Biochemist: The starting design is an antibody Fv against Arabidopsis probable plastid-lipid-associated protein 11, PAP11. Its heavy chain (HC) and light chain (LC) are each numbered sequentially.

Target: CSIFANPAQRAKRKLLELISEEDRGLRTQKDPKKRDEIVNAIESMTVIGRSSITTDDSLSATWRLLWTTEKEQLFIIEKAGLFGTTAGDVLQVIDVNKRILNNVITFPPDGVFFVRSDIDIASPQRVNFRFNSAVLRGKNWELPLPPFGKGWFENVYMDGEIRVAKDIRGDYLIVDRAPYNWTESFV

Starting design: VH: QVQLQESGPGLVKPSQTLSLTCTVSGYTFDMHYIHWVRQAPGQGLEWMGIINPSGGYTDYNQKFKDRLTISKDTSKNQVVLTMTNMDPVDTATYYCARDSSNYLFYYGMDVWGHGTLVTVSS VL: DIVMTQTPLSLPVTPGEPASISCRASQSVDHWLAWYQQKPGQAPRLLIYDASNRATGIPPRFSGSGYGTDFTLTINNIESEDAAYYFCQQYNNWPYTFGEGTKVEIK

This is the structural model for those sequences.
Amino acid sequence: CSIFANPAQRAKRKLLELISEEDRGLRTQKDPKKRDEIVNAIESMTVIGRSSITTDDSLSATWRLLWTTEKEQLFIIEKAGLFGTTAGDVLQVIDVNKRILNNVITFPPDGVFFVRSDIDIASPQRVNFRFNSAVLRGKNWELPLPPFGKGWFENVYMDGEIRVAKDIRGDYLIVDRAPYNWTESFV
Amino acid sequence: QVQLQESGPGLVKPSQTLSLTCTVSGYTFDMHYIHWVRQAPGQGLEWMGIINPSGGYTDYNQKFKDRLTISKDTSKNQVVLTMTNMDPVDTATYYCARDSSNYLFYYGMDVWGHGTLVTVSS
Amino acid sequence: DIVMTQTPLSLPVTPGEPASISCRASQSVDHWLAWYQQKPGQAPRLLIYDASNRATGIPPRFSGSGYGTDFTLTINNIESEDAAYYFCQQYNNWPYTFGEGTKVEIK
């Protein structure tokens, strides 16, 4: 690491190192010291990202989960084995121009749970969302689920690689840009 | 049948540390976030903070950040509020309240404890 | 912090008639607003969430409206049991904040 890296790059590298072996947050739930370190590192990113616009066209991407505190996602990831499967990539697929967000949990080879949402850009860093529908899909079947809930999240930091968000419940989400595009398909 | 109950000392001297316990029953402890809210006598409500009981993650009103800690004890179905350096202006009824948010809906704080009055005086 | 200003602070009412309570936010809170009722000696009770949605078990005489900075709780056909304090609460910004409260009293 260069001693000339700017403070923002150092803060980002520290955050990514802190979360790198946390099993997307499952291990952090059992480690109060690591939890406090990560939350403090997120606060540093929030300061760096203050006043930036994080809801422009660059928000449109397939985002891949690196770390979260959200209990619903962590529960599903942890308990996938009880249903004979494992959780693969966990994604947020955002298209700002189409005003959509899909939350996706993959269960290779053929399983997927996804939630379709409408979004509205509420401010330079704030996105409102409303769930429209949910689907649980396996190899040869699909189960639509009723729509549920609405909320907001605030992207407190975003760059070409990662995004850090805080939501209406105070949960954190850290994601990177996936090297692929996910599309809803039943082919 | 969902119940939240606050417990702790009713009287604390200035500069001492307050510790209050919120005991929950009637639902699975990790299913809902817990808030602490206080109400000075004859006054309105003041939000203090929130805890995610699945991992113990918290967020605080910045007014209290330097002296407030919210923690949990899953084995006892309890959330604990600890606040240092108490002052007479902290005299209030302290409530714990369940966050209504769930993977289905988010709608405020739907179940509150009965509250416990804490008086801070010499 | 977002300041929530309620008017009136005291509201005498006659049973059978409607009543309205206003809540104004110091900046937009979109629709992220709840209303609570607090009877003397009791904890608050959630009435309305997301500005206009009644919580489970809340009678239809309670309704909420508004968006942005100006919100109204309306109680149609006031009953004697509705005598209480009423508070708005925003959850658009951290920290969450409450209005000062409106005391609704019979007569």
């Amino acid at each position: 690491c260069s001693i000339f890296a700017n403070p923002a790059q150092r803060a980002k590298r520290k955050l990514l190192e802190l979360i790198s072996e946390e099993d997307r947050g499952l291990r952090t739930q059992k480690d109060p010291k690591k939890r406090d370190e990560i939350v403090n590192a997120i606060e540093s990113m929030t300061v760096i990202g203050r006043s930036s616009i994080t809801t422009d066209d660059s928000l449109s991407a397939t985002w891949r989960l690196l770390w979260t505190t959200e209990k619903e996602q962590l529960f599903i990831i942890e308990k996938a084995g009880l249903f004979g499967t494992t959780a693969g990539d966990v994604l947020q697929v955002i298209d700002v121009n189409k005003r959509i967000l899909n939350n996706v949990i993959t269960f290779p080879p053929d399983g997927v749970f996804f939630v379709r949402s409408d979004i509205d850009i509420a401010s330079p860093q704030r996105v409102n969302f409303r769930f429209n529908s949910a689907v649980l899909r396996g190899k040869n079947w699909e189960l639509p689920l009723p729509p549920f809930g609405k909320g907001w999240f605030e992207n407190v930091y975003m760059d070409g690689e990662i995004r850090v968000a805080k939501d209406i419940r105070g949960d954190y989400l850290i994601v990177d840009r996936a090297p692929y595009n996910w599309t809803e398909s039943f082919v | 049948q969902v119940q939240l109950q606050e417990s702790g000392p009713g009287l604390v001297k200035p500069s001492q540390t307050l510790s209050l316990t919120c005991t929950v029953s009637g639902y699975t402890f990790d299913m809902h976030y817990i808030h602490w809210v206080r109400q000075a006598p004859g006054q309105g409500l003041e939000w203090m903070g929130i805890i995610n009981p699945s991992g113990g993650y918290t967020d605080y009103n910045q007014k209290f950040k330097d002296r407030l800690t919210i923690s949990k004890d899953t084995s006892k179905n309890q959330v604990v509020l600890t606040m240092t350096n108490m002052d007479p202006v902290d005299t209030a009824t302290y409530y714990c309240a369940r966050d209504s948010s769930n993977y289905l809906f988010y709608y405020g704080m739907d179940v509150w404890g009965h509250g416990t009055l804490v008086t801070v005086s010499s | 912090d977002i300041v929530m200003t309620q008017t009136p602070l005291s509201l005498p009412v006659t049973p059978g008639e409607p009543a309205s309570i206003s809540c104004r936010a110091s900046q937009s809170v979109d629709h992220w607003l709840a209303w609570y009722q607090q009877k003397p000696g009791q904890a608050p009770r959630l009435l309305i969430y997301d500005a206009s949605n009644r919580a489970t078990g809340i009678p239809p005489r309670f309704s909420g409206s508004g968006y942005g900075t100006d919100f109204t709780l309306t109680i149609n056909n006031i009953e004697s049991e509705d005598a209480a304090y009423y508070f708005c609460q925003q959850y658009n910004n951290w920290p969450y904040t409450f209005g000062e409260g409106t005391k609704v009293e019979i007569k």

How does it sit?

Structural biologist: Every structure and outcome here is a computed prediction, untested by experiment. HC CDR1 and CDR2 meet target Arg35, Trp67, Thr69, Lys71, Lys166 and Asp171. The LC lies against target Lys150 through Trp152, and both chains reach the target loop carrying Ile168 and Arg169.

Biochemist: What does replacing HC asparagine 102 with lysine do?

Structural biologist: The mutant scores far below the start. HC Asn102, in CDR3, only grazes Glu72 on a target helix. Lysine might seem a natural partner for that acid, but with it the antibody has no reliable placement.

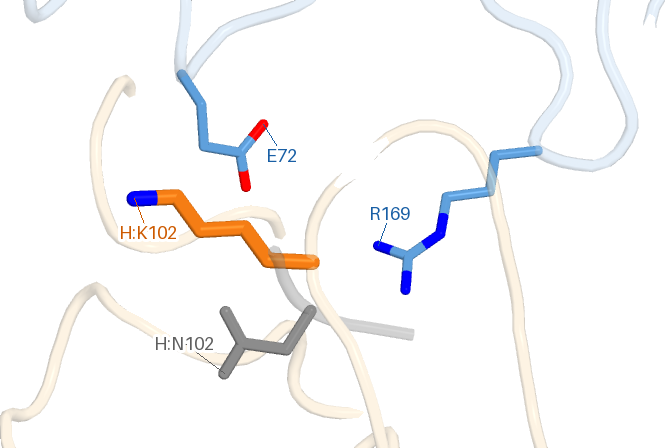
HC asparagine 102 to lysine, with the old side chain gray, the new one orange, and target Glu72 and Arg169 blue. In every panel, a dashed line is a polar contact in that particular model; the discussion ignores those that don't recur across predictions.

Biochemist: And HC asparagine 102 to glutamine?

Structural biologist: The modelled interaction gets much weaker. Glutamine keeps the amide and adds just a methylene, yet the pose becomes uncertain. Length may matter here, though the faint original contact cannot explain so large a drop.

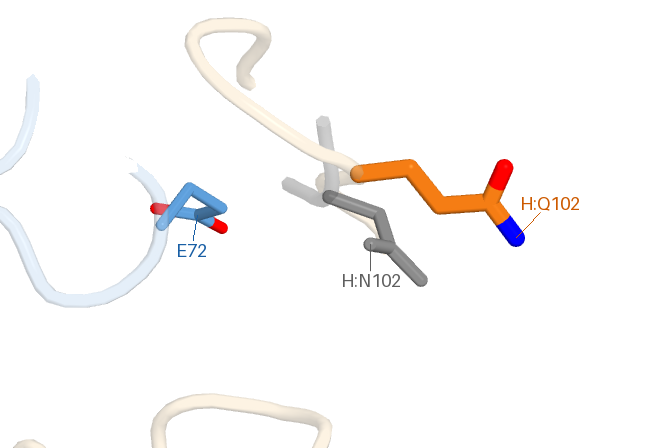
HC asparagine 102 to glutamine, beside target Glu72.

Biochemist: What about HC asparagine 102 to aspartate?

Structural biologist: It scores above the start and becomes the incumbent, the design that subsequent replacements build on. HC Asp102 has no consistent target contact, so the gain has no direct explanation. Aspartate is about the size of asparagine, and may support the loop's shape better.

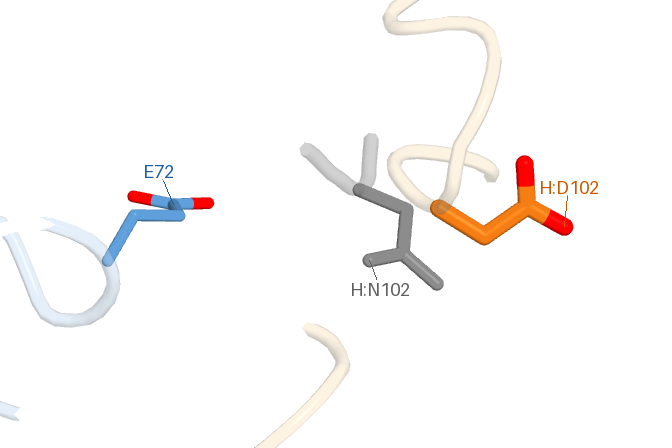
HC asparagine 102 to aspartate, beside target Glu72.

Biochemist: How about LC histidine 31 to tyrosine with LC tryptophan 32 to glutamine?

Structural biologist: That pair is expected to hurt badly. In CDR1, LC His31 brushes target Lys150, while LC Trp32 rests against target Lys150, Gly151, Trp152 and Ile168. The mutant cannot be placed with confidence. Losing the broad indole is a plausible cause, but the two effects cannot be separated.

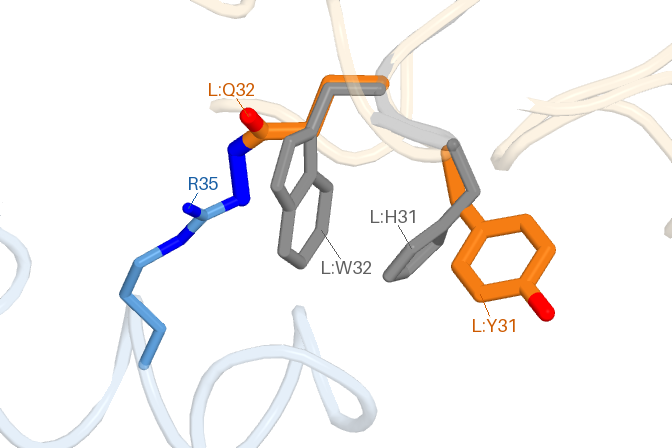
LC histidine 31 to tyrosine and tryptophan 32 to glutamine, with the old binder overlaid on the new pose and target Arg35 drawn.

Biochemist: What happens with HC aspartate 102 to glycine?

Structural biologist: It scores far below the incumbent, with no dependable pose. The aspartate has no steady target contact to lose, so glycine may instead make CDR3 too flexible. Together, the variants here suggest a preference for a short polar side chain.

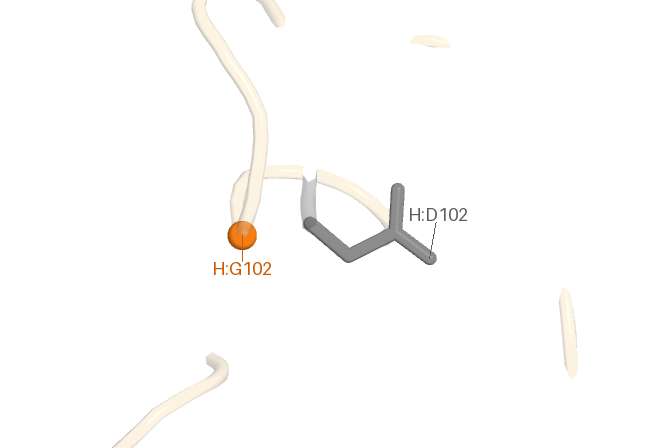
HC aspartate 102 to glycine, with the old binder overlaid on the new pose and no target residue near enough to draw.

Biochemist: And LC tryptophan 94 to methionine?

Structural biologist: The modelled interaction weakens sharply. LC Trp94, in CDR3, lies against target Arg169 and Gly170, whereas methionine leaves the docking unresolved. A flexible chain probably cannot replace a flat ring against the backbone that glycine exposes.

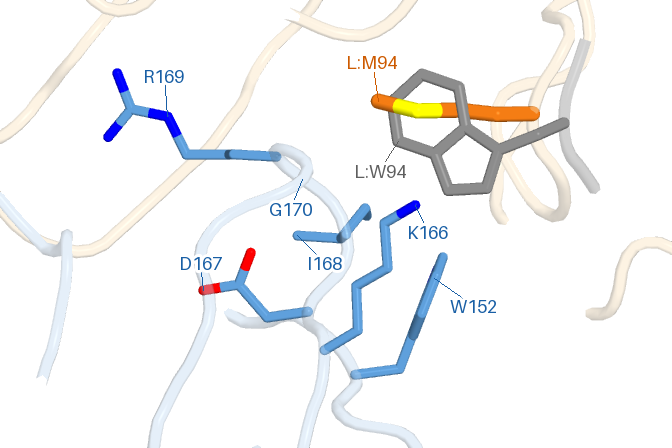
LC tryptophan 94 to methionine, with target Trp152 and Lys166 through Gly170.

Biochemist: What about HC glycine 56 to tryptophan plus HC tyrosine 107 to histidine?

Structural biologist: Together they score far below the incumbent. The backbone of HC Gly56, in CDR2, hydrogen-bonds to target Arg35, and HC Tyr107, in CDR3, leans on target Ile168 and Arg169. No trustworthy pose emerges for the mutant. Tryptophan could distort a glycine-rich turn, histidine could cover the target loop less well, or both.

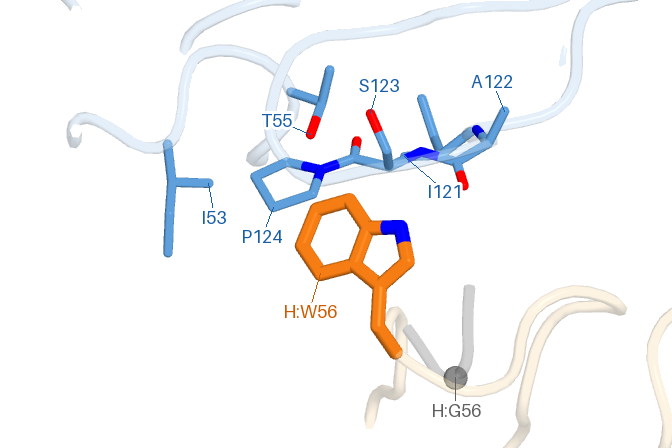
HC glycine 56 to tryptophan, with the old binder overlaid on the new pose and target Ile53, Thr55 and Ile121 through Pro124 drawn.

Biochemist: How does HC tyrosine 103 to threonine fare?

Structural biologist: It is expected to hurt greatly. HC Tyr103 only skims target Phe148, yet with threonine the antibody's position is uncertain. That light contact hardly accounts for the result; perhaps the ring also organizes CDR3.

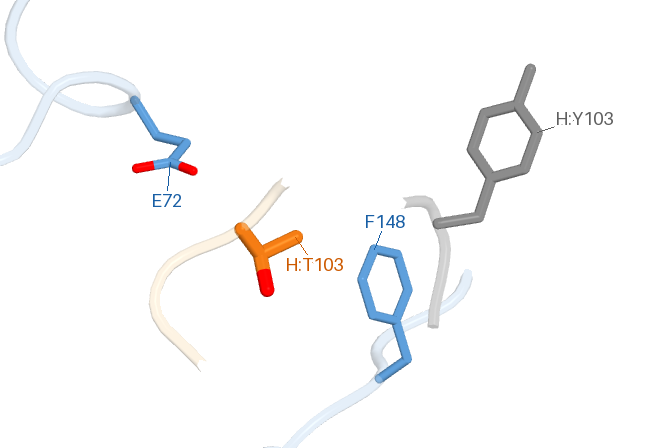
HC tyrosine 103 to threonine, with the old binder overlaid on the new pose near target Glu72 and Phe148.

Biochemist: What of HC methionine 31 to aspartate with LC histidine 31 to aspartate?

Structural biologist: The modelled interaction gets stronger, and both join HC Asp102 in the incumbent. LC Asp31 forms a salt bridge with target Lys150, which histidine merely brushed. HC Asp31, in CDR1, keeps methionine's backbone hydrogen bond to target Lys71. Elsewhere, HC Tyr33 and Ser101 gain hydrogen bonds to target Arg169, although HC Asp102 comes near the like charge of target Glu72. The salt bridge is an appealing explanation, but neither replacement can take sole credit.

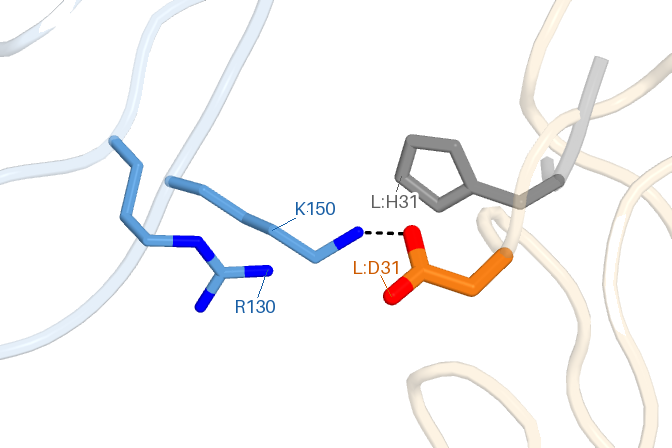
LC histidine 31 to aspartate, with target Arg130 and Lys150.

Biochemist: And HC aspartate 31 to tryptophan?

Structural biologist: This mutant scores below the incumbent. The backbone bond to target Lys71 survives, but HC Ser54 stops resting against that lysine, and the HC Tyr33 and Ser101 hydrogen bonds to target Arg169 disappear. The bulky ring seems to shift the interface, and new contacts with target Gln29, Glu72 and Phe148 apparently do not compensate.

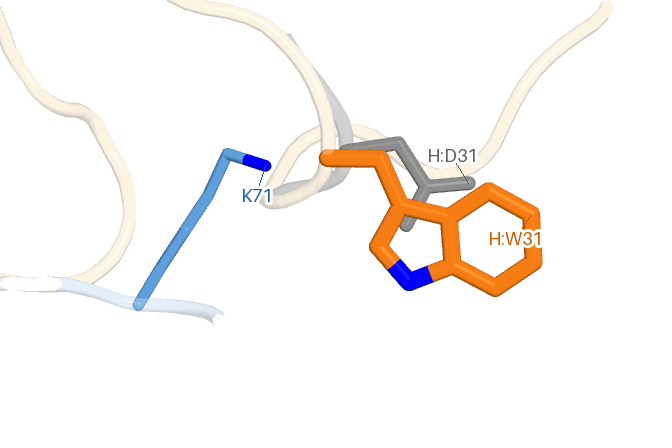
HC aspartate 31 to tryptophan, beside target Lys71.

Biochemist: What does HC aspartate 59 to threonine do?

Structural biologist: It is expected to help, and is carried into the incumbent. In CDR2, HC Asp59 makes a salt bridge with Lys166 on a target strand; threonine both hydrogen-bonds to that lysine and nestles against it. HC Leu104 gains contact with target Glu72, and HC Asp102 is no longer close to that acid, though the recently gained hydrogen bonds to target Arg169 go. Threonine may suit lysine's hydrocarbon stem and cost less to remove from water.

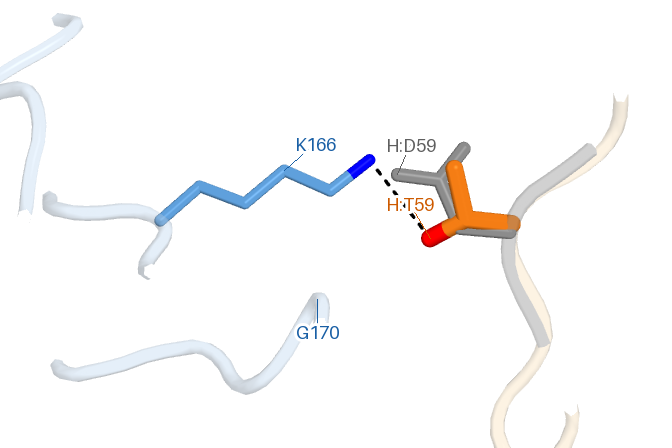
HC aspartate 59 to threonine, with target Lys166 and Gly170.

Biochemist: How about LC aspartate 31 to tyrosine?

Structural biologist: The modelled interaction gets weaker. Tyrosine lies against target Lys150 but gives up the salt bridge, and among other shifts HC Thr59 loses its hydrogen bond to target Lys166. Target Lys150 appears to prefer a negative partner to a ring.

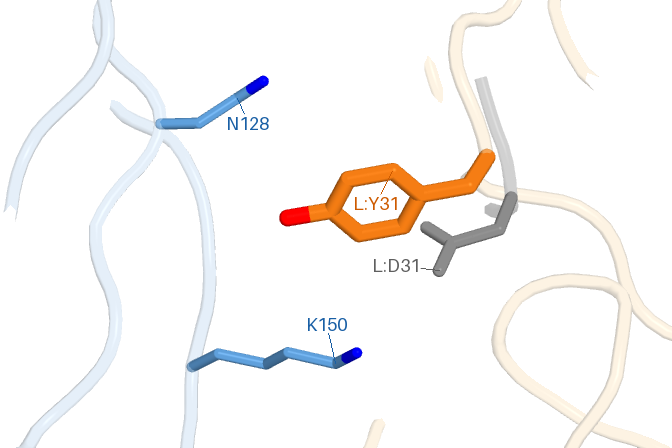
LC aspartate 31 to tyrosine, with target Asn128 and Lys150.

Biochemist: And LC tryptophan 94 to tyrosine?

Structural biologist: That scores below the incumbent, where LC Trp94 spans target Trp152, Ile168, Arg169 and Gly170. Tyrosine still covers target Trp152 and Gly170 and hydrogen-bonds to the backbone of Ile168 and Gly170. However, it loses the packing against target Ile168 and Arg169, and HC Tyr106 also leaves that isoleucine. Broad coverage seems to matter more than the added bonds.

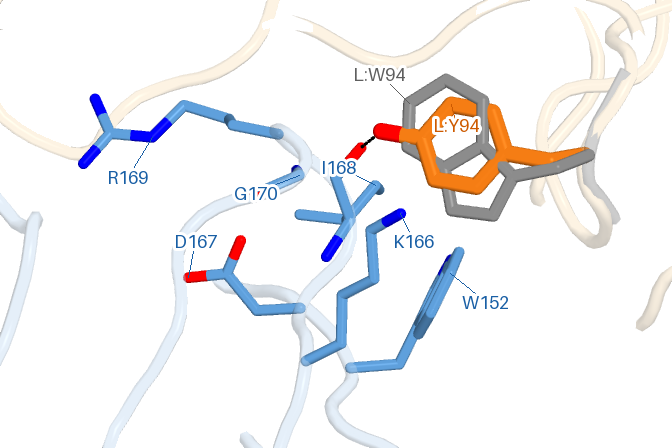
LC tryptophan 94 to tyrosine, with target Trp152 and Lys166 through Gly170.

Biochemist: What about HC aspartate 31 to tyrosine?

Structural biologist: It scores about level, so the incumbent stays. The backbone bond to target Lys71 persists, and hydrogen bonds to target Gln29 and Glu72 appear elsewhere. A contact made through the backbone may explain why charge is dispensable here, although tryptophan shows the tolerance has limits.

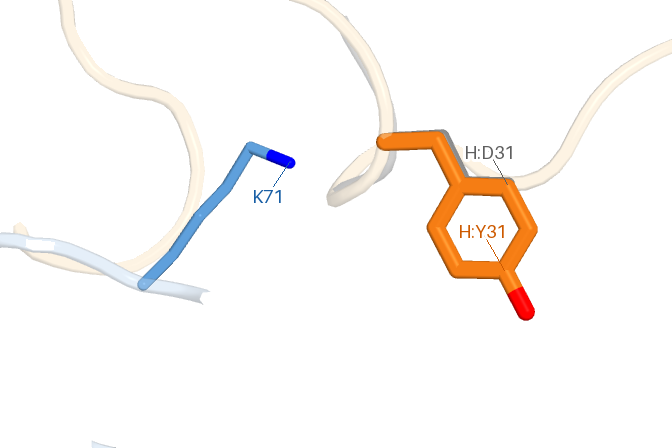
HC aspartate 31 to tyrosine, beside target Lys71.

Biochemist: Which design comes out best overall?

Structural biologist: The one carrying HC Asp31, Thr59 and Asp102 with LC Asp31. It scores far above the start, and its interface is predicted with confidence.

Its sequence: VH: QVQLQESGPGLVKPSQTLSLTCTVSGYTFDDHYIHWVRQAPGQGLEWMGIINPSGGYTTYNQKFKDRLTISKDTSKNQVVLTMTNMDPVDTATYYCARDSSDYLFYYGMDVWGHGTLVTVSS VL: DIVMTQTPLSLPVTPGEPASISCRASQSVDDWLAWYQQKPGQAPRLLIYDASNRATGIPPRFSGSGYGTDFTLTINNIESEDAAYYFCQQYNNWPYTFGEGTKVEIK

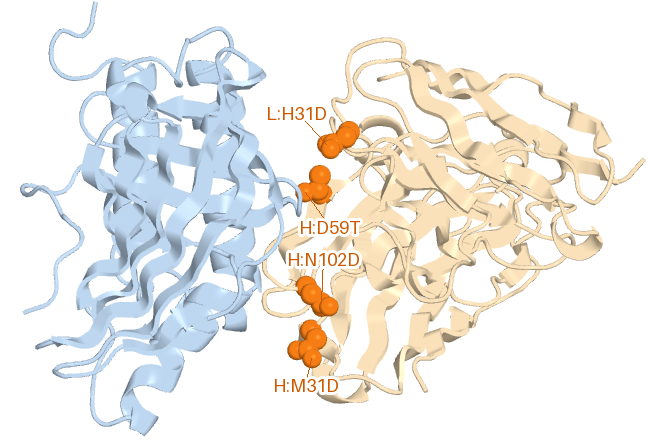
The whole final complex, with the target pale blue, the binder pale orange and side chains that differ from the start as orange spheres.

Biochemist: So what does this target want from a binder?

Structural biologist: The predictions favor broad aromatic cover around target Trp152 and Ile168 through Gly170, supplied by LC Trp32 and Trp94 with HC Tyr106. Alongside, HC Tyr33 and Asn52 hydrogen-bond to target Asp171, and HC Gly55, Gly56 and Tyr57 meet target Arg35, though none of these is varied alone. The lysines differ: target Lys150 favors an acid at LC 31, while target Lys166 favors threonine over aspartate at HC 59.

In HC CDR3, the predictions favor aspartate at 102 and tyrosine at 103, despite their modest contact with the target. They argue against longer side chains or glycine at HC 102, threonine at HC 103, tryptophan at HC 31, and smaller substitutes for LC Trp94.